Engineer: The target is an Asp23/Gls24 family envelope stress response protein from Nocardia, possibly a single domain of it: MTSTVSAIAPPTAPPPVPAAEIDADSVRQVVIDAAREITGVARDVSAQAKLSRGTATLSLRLPIHYPMPIWQVTTVCRDHVLRRMRERVGIPVRRLTIDVAGLPRGVR

The starting minibinder is: SREEFFRRLIYAMAEGEKGAPISLEDDGEERFYAFYDGKRLEVTKEEMDRIEEIQDEVFEELDQ

Predicted structure:
């Protein structure tokens, strides 16, 4: 057996989460991973997810590095989290709350 | 005033407080909130633009 190493390419959307593995913890991780893909989001991202009656309620703590604009980063994060939820989980998001949890200076 | 309140919020956030003085909530409509005097106040989109200007002002002061 040999491992194949391919050239690095821009990531496509990650694969869907298998339906049997959809739970609060896996959804929480989808949200955290999505937030960390956004330029300017600091390392200390955390999230909570609750699943009820086929929908998700999400909360996210989002530290944003200065000089990134709060409004723009937060809005981009919202759009991206919702997109990753559609792509990977496929259940509706009833509510998403993003709490801006600080404006640390510098990069991670 | 609301502007002075927003300035205090930005200073607190810049100092790394763990509180969440600004939040976005989306339940089909996107809304912005700030915590003021133990209450949640809704912030307009125009005010969010002003807050980004205040952010620049505060960080320039802190960098001096």
């Amino acid at each position: 057996m040999t491992s194949t190493v391919s050239a690095i390419a821009p990531p496509t959307a990650p694969p869907p989460v298998p339906a049997a593995e959809i739970d609060a913890d896996s959804v929480r991780q989808v949200v955290i991973d999505a937030a960390r893909e956004i330029t300017g989001v600091a390392r200390d991202v955390s999230a909570q997810a609750k699943l009820s009656r086929g929908t998700a309620t999400l909360s996210l703590r989002l530290p944003i590095h200065y000089p990134m604009p709060i409004w723009q980063v937060t809005t981009v994060c919202r759009d991206h989290v919702l997109r990753r939820m559609r792509e990977r989980v496929g259940i509706p998001v009833r509510r998403l709350t993003i709490d801006v949890a600080g404006l640390p200076r510098g990069v991670r | 005033s609301r502007e002075e309140f927003f300035r205090r919020l930005i200073y607190a956030m810049a100092e790394g407080e763990k509180g969440a003085p600004i939040s976005l909530e989306d339940d089909g409509e996107e809304r912005f909130y700030a915590f003021y005097d133990g209450k949640r106040l809704e912030v307009t989109k125009e005010e969010m633009d002003r807050i980004e200007e205040i952010q620049d002002e505060v960080f320039e002061e802190l960098d001096q």

Analyst: Every structure and binding outcome here is a computed prediction, not a measurement.

Engineer: The first design is Glu25Asp + Met48Arg + Asp56Glu. Glu25, on the binder's first strand, forms a salt bridge with target Arg95. On its second helix, Met48 rests against target Trp71 and Asp56 grazes target Tyr66. Is predicted binding worse or better?

Analyst: Better, so this becomes the running best. The binder shifts, and Asp25 takes over Asp26's former role, a salt bridge to target Arg78 and backbone pairing with target Leu96. Arg48 and Glu56 make no lasting contact. The strand appears to slide into a more favorable register, though no single edit can be credited.

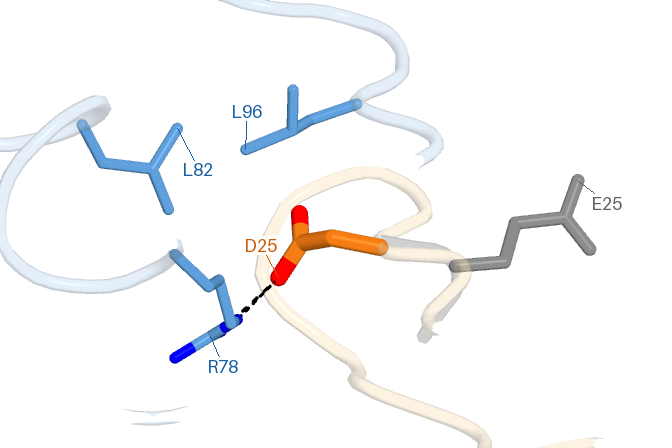
Glu25Asp near target Arg78, Leu82 and Leu96, with the old binder laid onto the new pose; in close-ups, old side chains are gray, new ones orange and target residues blue. Dashes in these pictures mark polar contacts in a single prediction; only those that persist from model to model count as bonds in the text.

Engineer: Next is Ser23Tyr + Asp25Trp. Ser23 pairs its backbone with target Ile98, and Asp25 holds target Arg78. True or false: this design would outperform the running best.

Analyst: False, it is predicted to underperform badly, and no reliable bound arrangement emerges. Two large rings may crowd the paired strands, and tryptophan cannot replace aspartate's charge.

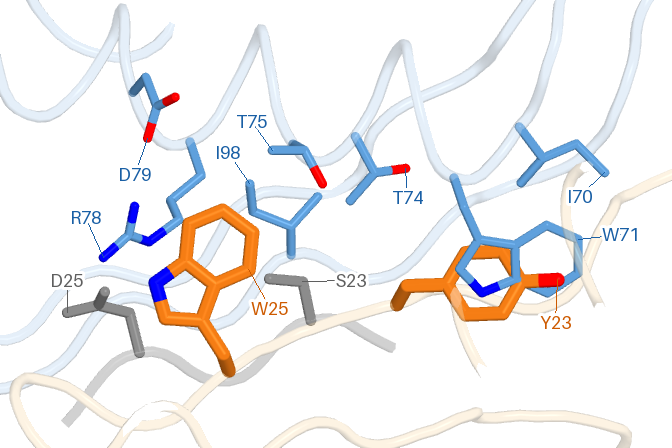
Ser23Tyr + Asp25Trp laid onto the earlier pose, near target Ile70, Trp71, Arg78 and Ile98.

Engineer: In Met13Tyr + Ala20Tyr, first-helix Met13 touches target Ile70, Val100 and Leu103, while strand residue Ala20 brushes target Asp99 and Val100. Does this raise, lower or preserve predicted binding?

Analyst: It lowers it sharply, and the binder's placement is again uncertain. One or both tyrosines may be too bulky for the space around target Val100.

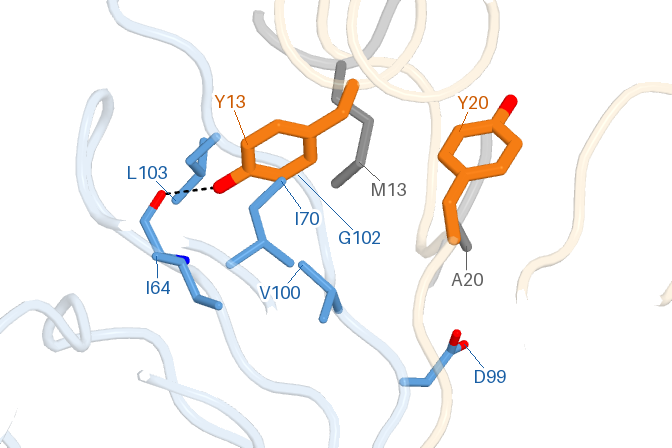
Met13Tyr + Ala20Tyr near target Ile70, Asp99, Val100 and Leu103.

Engineer: Consider Leu24His + Glu30Tyr + Phe59Met. Leu24 lies against target Arg95, second-strand Glu30 against target Arg78, and second-helix Phe59 against target Tyr66, Pro67 and Leu103. Does this damage binding?

Analyst: It does; predicted binding suffers greatly. His24 and Tyr30 both meet target Arg78, and His24 pairs with target Ile98. Met59 keeps only target Tyr66, and binder Pro21 loses its backbone pairing with target Val100. Losing a broad ring and an acid near arginine could both contribute.

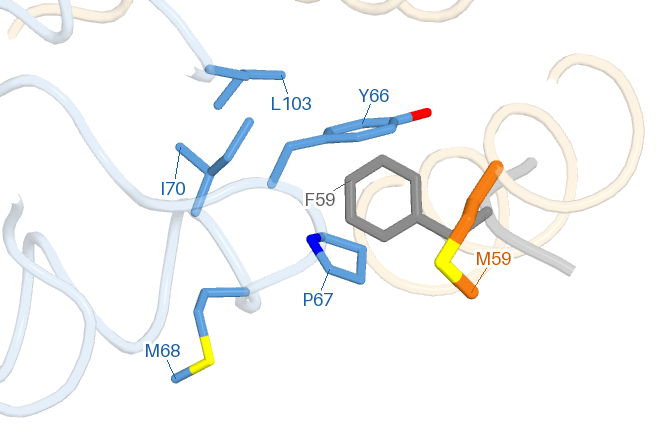
Phe59Met near target Tyr66, Pro67 and Leu103.

Engineer: Met13Leu + Leu24Glu changes the methionine on the target's Ile70, Val100 and Leu103 patch and the leucine beside target Arg95. Is predicted binding worse or better?

Analyst: Better, and both edits carry forward. Leu13 touches target Gly102 and Leu103. Glu24 stays against target Arg95 and hydrogen-bonds to target Thr97. Elsewhere, binder Glu30 gains a salt bridge to target Arg78, and binder Arg48 engages target Trp71. An acid plausibly suits this polar, positive stretch, though either edit could be responsible.

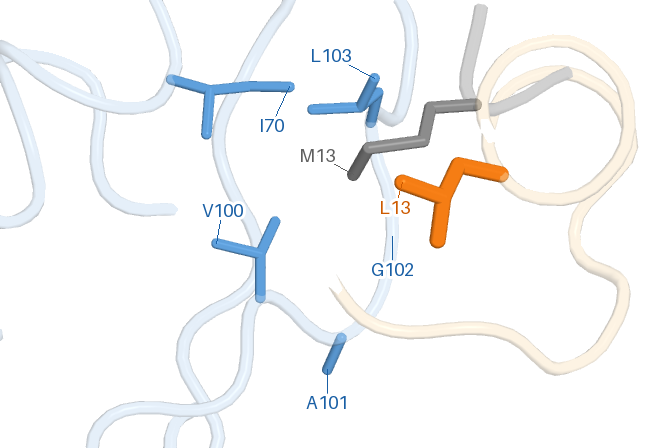
Met13Leu near target Ile70, Val100, Gly102 and Leu103.

Engineer: Ile51Arg + Leu62Met alters the second helix, where Ile51 just reaches target Trp71 and Leu62 just reaches target Arg105. True or false: this would beat the running best.

Analyst: False, it is predicted to fall far short. Arg51 settles on target Trp71 and Met62 on target Tyr66, but the strand loses backbone bonds to target Leu96 and Val100. Binder Lys18 also approaches the like-charged target Arg61. The new helix contacts seem a poor trade for strand pairing.

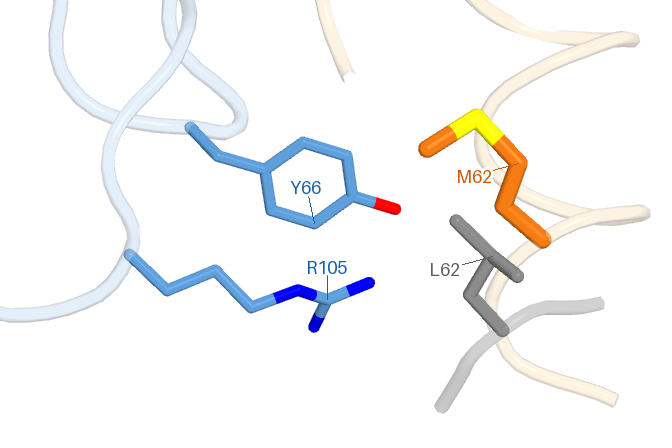
Leu62Met near target Tyr66 and Arg105.

Engineer: Now Ile22Leu + Glu30Ile + Phe32His. First-strand Ile22 skims target Trp71 and Thr97 through Asp99. On the second strand, Glu30 bridges to target Arg78 and Phe32 leans on target Trp71. Does predicted binding rise, fall or hold?

Analyst: It falls. Leu22 touches target Asp99, and His32 stays on target Trp71. Ile30 still meets target Arg78 but cannot form a salt bridge. That loss, or a more polar ring against the tryptophan, may explain it.

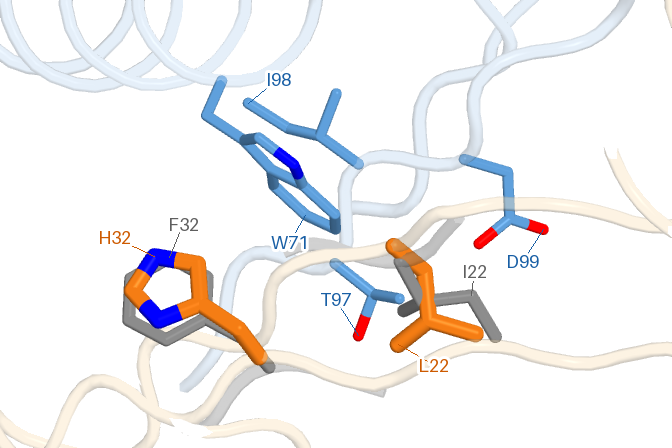
Ile22Leu + Phe32His near target Trp71, Thr97, Ile98 and Asp99.

Engineer: Ile22Phe + Glu52Asp changes that lightly engaged isoleucine and second-helix Glu52, which contacts target Pro69 and Trp71 and hydrogen-bonds to the backbone of target Trp71 and Gln72. Does this hurt binding?

Analyst: It does, in the prediction. Phe22 touches target Asp99, while Asp52 only grazes target Ile70 and Trp71. Being one carbon shorter, aspartate probably cannot reach the backbone at the start of that target helix.

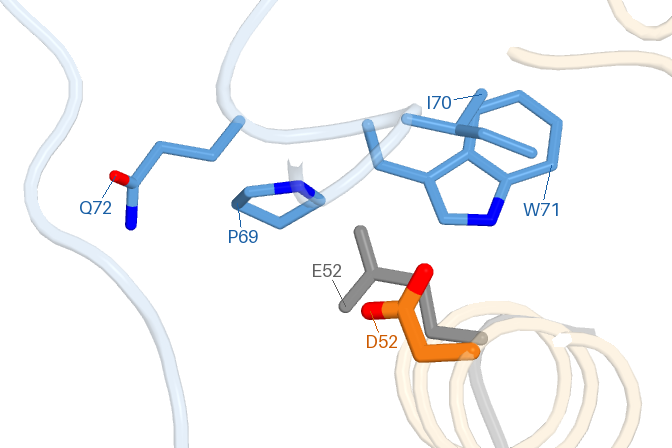
Glu52Asp near target Pro69, Ile70, Trp71 and Gln72.

Engineer: Take Leu13Met + Asp26Asn + Phe32Asp. Leu13 contacts target Gly102 and Leu103, first-strand Asp26 bridges to target Arg95, and Phe32 sits on target Trp71. Is predicted binding worse or better?

Analyst: Worse. Met13 touches target Val100 and Leu103, neutral Asn26 meets target Arg95 without a salt bridge, and Asp32 leaves the tryptophan, only brushing target Arg78. Giving up a charge pair and an aromatic contact is a likely cost.

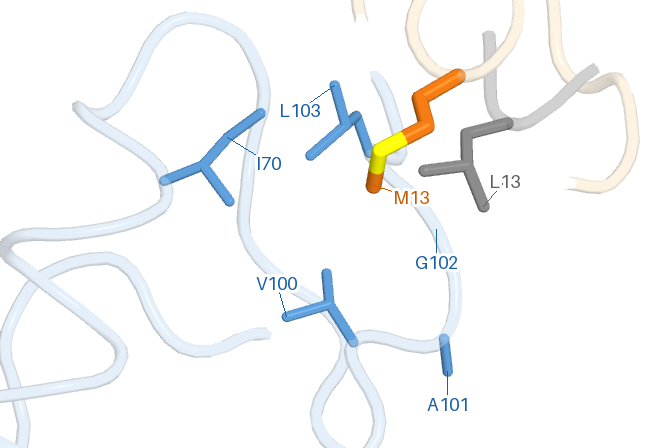
Leu13Met near target Val100, Gly102 and Leu103.

Engineer: In Asp25Gln + Arg48Phe + Glu52Ala, Asp25 is a salt-bridge partner of target Arg78, while Arg48 and Glu52 both touch and hydrogen-bond to target Trp71. True or false: this would outperform the running best.

Analyst: False, predicted binding is much weaker. Gln25 keeps the backbone pairing with target Leu96 but loses the salt bridge. Phe48 contacts target Trp71 and Gln72, while Ala52 has little contact and no hydrogen bonds. Added nonpolar contact apparently cannot make up for those polar links.

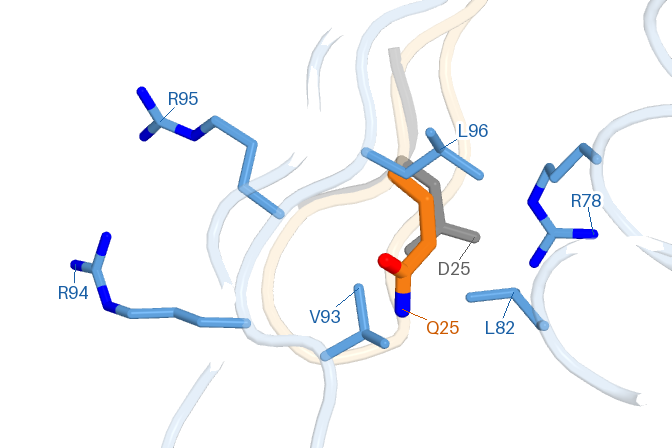
Asp25Gln near target Arg78, Arg95 and Leu96.

Engineer: Arg48Pro + Gln55Phe replaces the arginine on target Trp71 and second-helix Gln55, which hydrogen-bonds to the backbone of target Met68 and Ile70. Does this raise, lower or preserve predicted binding?

Analyst: It lowers it greatly, leaving no dependable docking position. Proline may distort the helix, and phenylalanine cannot make glutamine's side-chain hydrogen bonds.

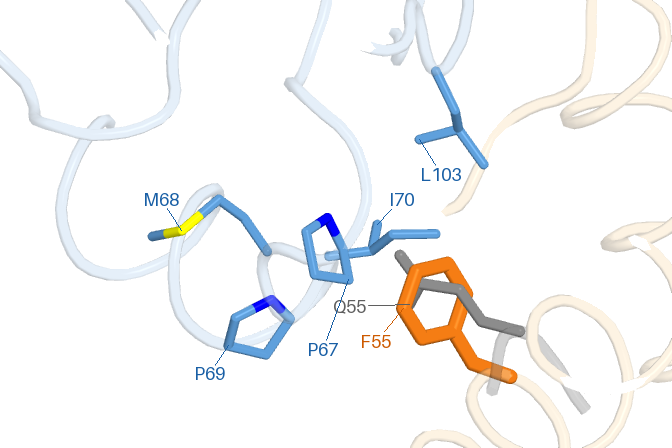
Gln55Phe near target Met68, Pro69 and Ile70.

Engineer: Then comes Asp25Glu + Arg48Met. Asp25 engages target Arg78 and Leu96, and Arg48 engages target Trp71. Is binding damaged?

Analyst: Yes, it is predicted to suffer heavily. Glu25 loses both the salt bridge and the backbone pairing, only skimming target Arg95 and Leu96. Met48 touches target Trp71 without the hydrogen bond. Position 25 seems to need aspartate's short length as well as its charge, although the methionine may share the blame.

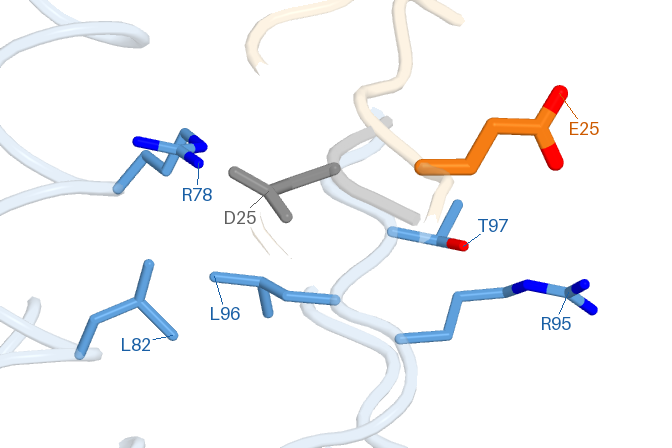
Asp25Glu near target Arg78, Arg95 and Leu96.

Engineer: In Glu29Arg + Arg48Met + Gln55Glu, second-strand Glu29 has no regular target partner, Arg48 lies on target Trp71, and Gln55 bonds to target Met68 and Ile70. Is predicted binding worse or better?

Analyst: Worse. Arg29 finds no partner either, and Met48 stays on the tryptophan. Glu55 bonds to the backbone of target Ile70 and Trp71, while binder Glu52 loses its bond to Trp71 and the pairing with target Val100 goes. The two glutamates may compete for one site.

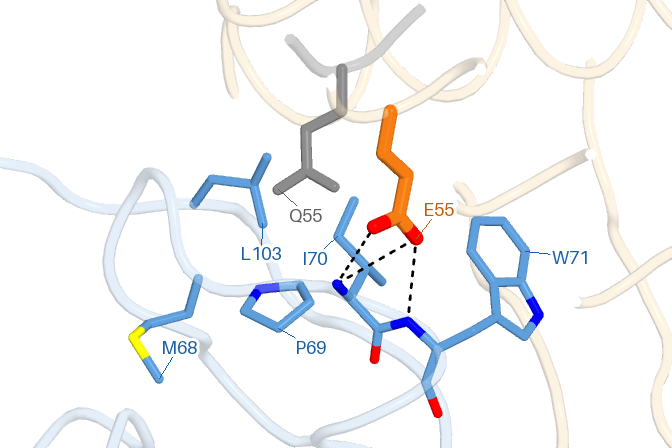
Gln55Glu near target Met68, Pro69, Ile70 and Trp71.

Engineer: Leu62Val + Asp63Thr edits the end of the second helix, where Leu62 grazes target Arg105 and Asp63 forms a salt bridge with it. True or false: this would beat the running best.

Analyst: False, they are predicted to roughly tie, so the running best stays. Val62 makes a backbone hydrogen bond with target Arg105, and Thr63 hardly reaches it. The salt bridge looks dispensable, or the new bond offsets it.

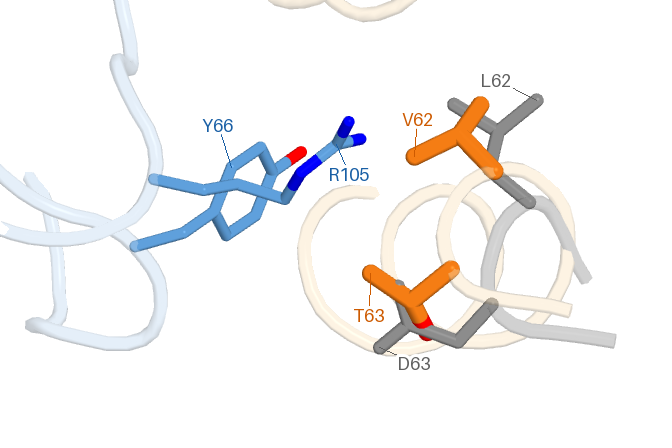
Leu62Val + Asp63Thr near target Tyr66 and Arg105.

Engineer: In Lys18Asp + Pro21Leu, loop residue Lys18 has no persistent target contact. First-strand Pro21 touches target Ile70, Trp71 and Val100 and pairs with Val100's backbone. Does predicted binding rise, fall or hold?

Analyst: It rises greatly, making this the running best. Asp18 has no lasting contact either. Leu21 keeps the pairing and the contacts with target Ile70 and Trp71, while binder Ile10 gains target Leu103 and binder Leu13 gains target Ala101. Leucine may suit the strand better because, unlike proline, it has a backbone NH, and Asp18 may complement the target's arginines. Their effects cannot be separated.

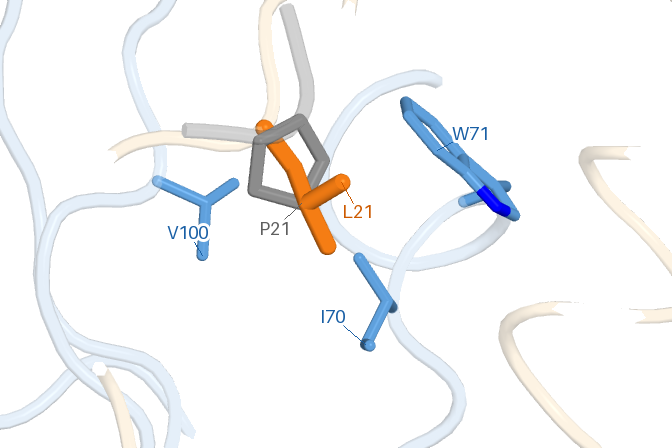
Pro21Leu near target Ile70, Trp71 and Val100.

Engineer: Consider Arg48Met + Glu52Asp. Arg48 touches and bonds to target Trp71, and Glu52 now bonds to the backbone of target Ile70 and Trp71. Does this damage binding?

Analyst: It does; predicted binding weakens. Met48 retains the contact without the bond, and Asp52 only brushes the tryptophan. Again, aspartate appears too short here.

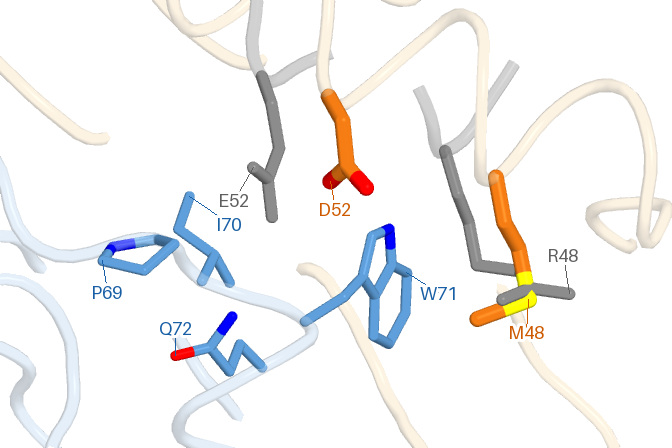
Arg48Met + Glu52Asp near target Pro69, Ile70, Trp71 and Gln72.

Engineer: Which design is best overall?

Analyst: The one carrying Met13Leu + Lys18Asp + Pro21Leu + Leu24Glu + Glu25Asp + Met48Arg + Asp56Glu. It has a confidently modelled interface and is predicted to bind far better than the start: SREEFFRRLIYALAEGEDGALISEDDDGEERFYAFYDGKRLEVTKEERDRIEEIQEEVFEELDQ

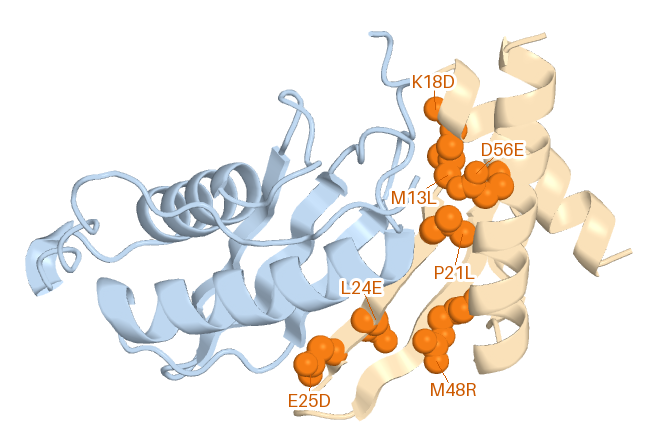
The whole final complex, with the target pale blue, the binder pale orange and side chains that differ from the start as orange spheres.

Engineer: What does this target want from a binder?

Analyst: The predictions favor a strand pairing with the target's backbone from Arg94 to Val100, through binder positions 21, 23, 25 and 27. They favor acids around the target's arginines: a short Asp25 and Glu30 for Arg78, and Glu24 and Asp26 near Arg95.

Around target Ile70 and Trp71, they favor binder Leu21, aromatic Phe32, Arg48, Gln55 and a glutamate at 52 long enough to reach the backbone. Binder Ile10, Leu13 and Phe59 supply nonpolar cover for target Leu103, with Phe59 also on target Tyr66. Binder positions 62 and 63 look more tolerant.

They disfavor bulky rings at binder positions 13, 20, 23, 25 and 55, proline at 48, removing the acids that form salt bridges with target Arg78 and Arg95, lengthening Asp25 and shortening Glu52. Because the edits came in groups, each single-position preference remains an inference.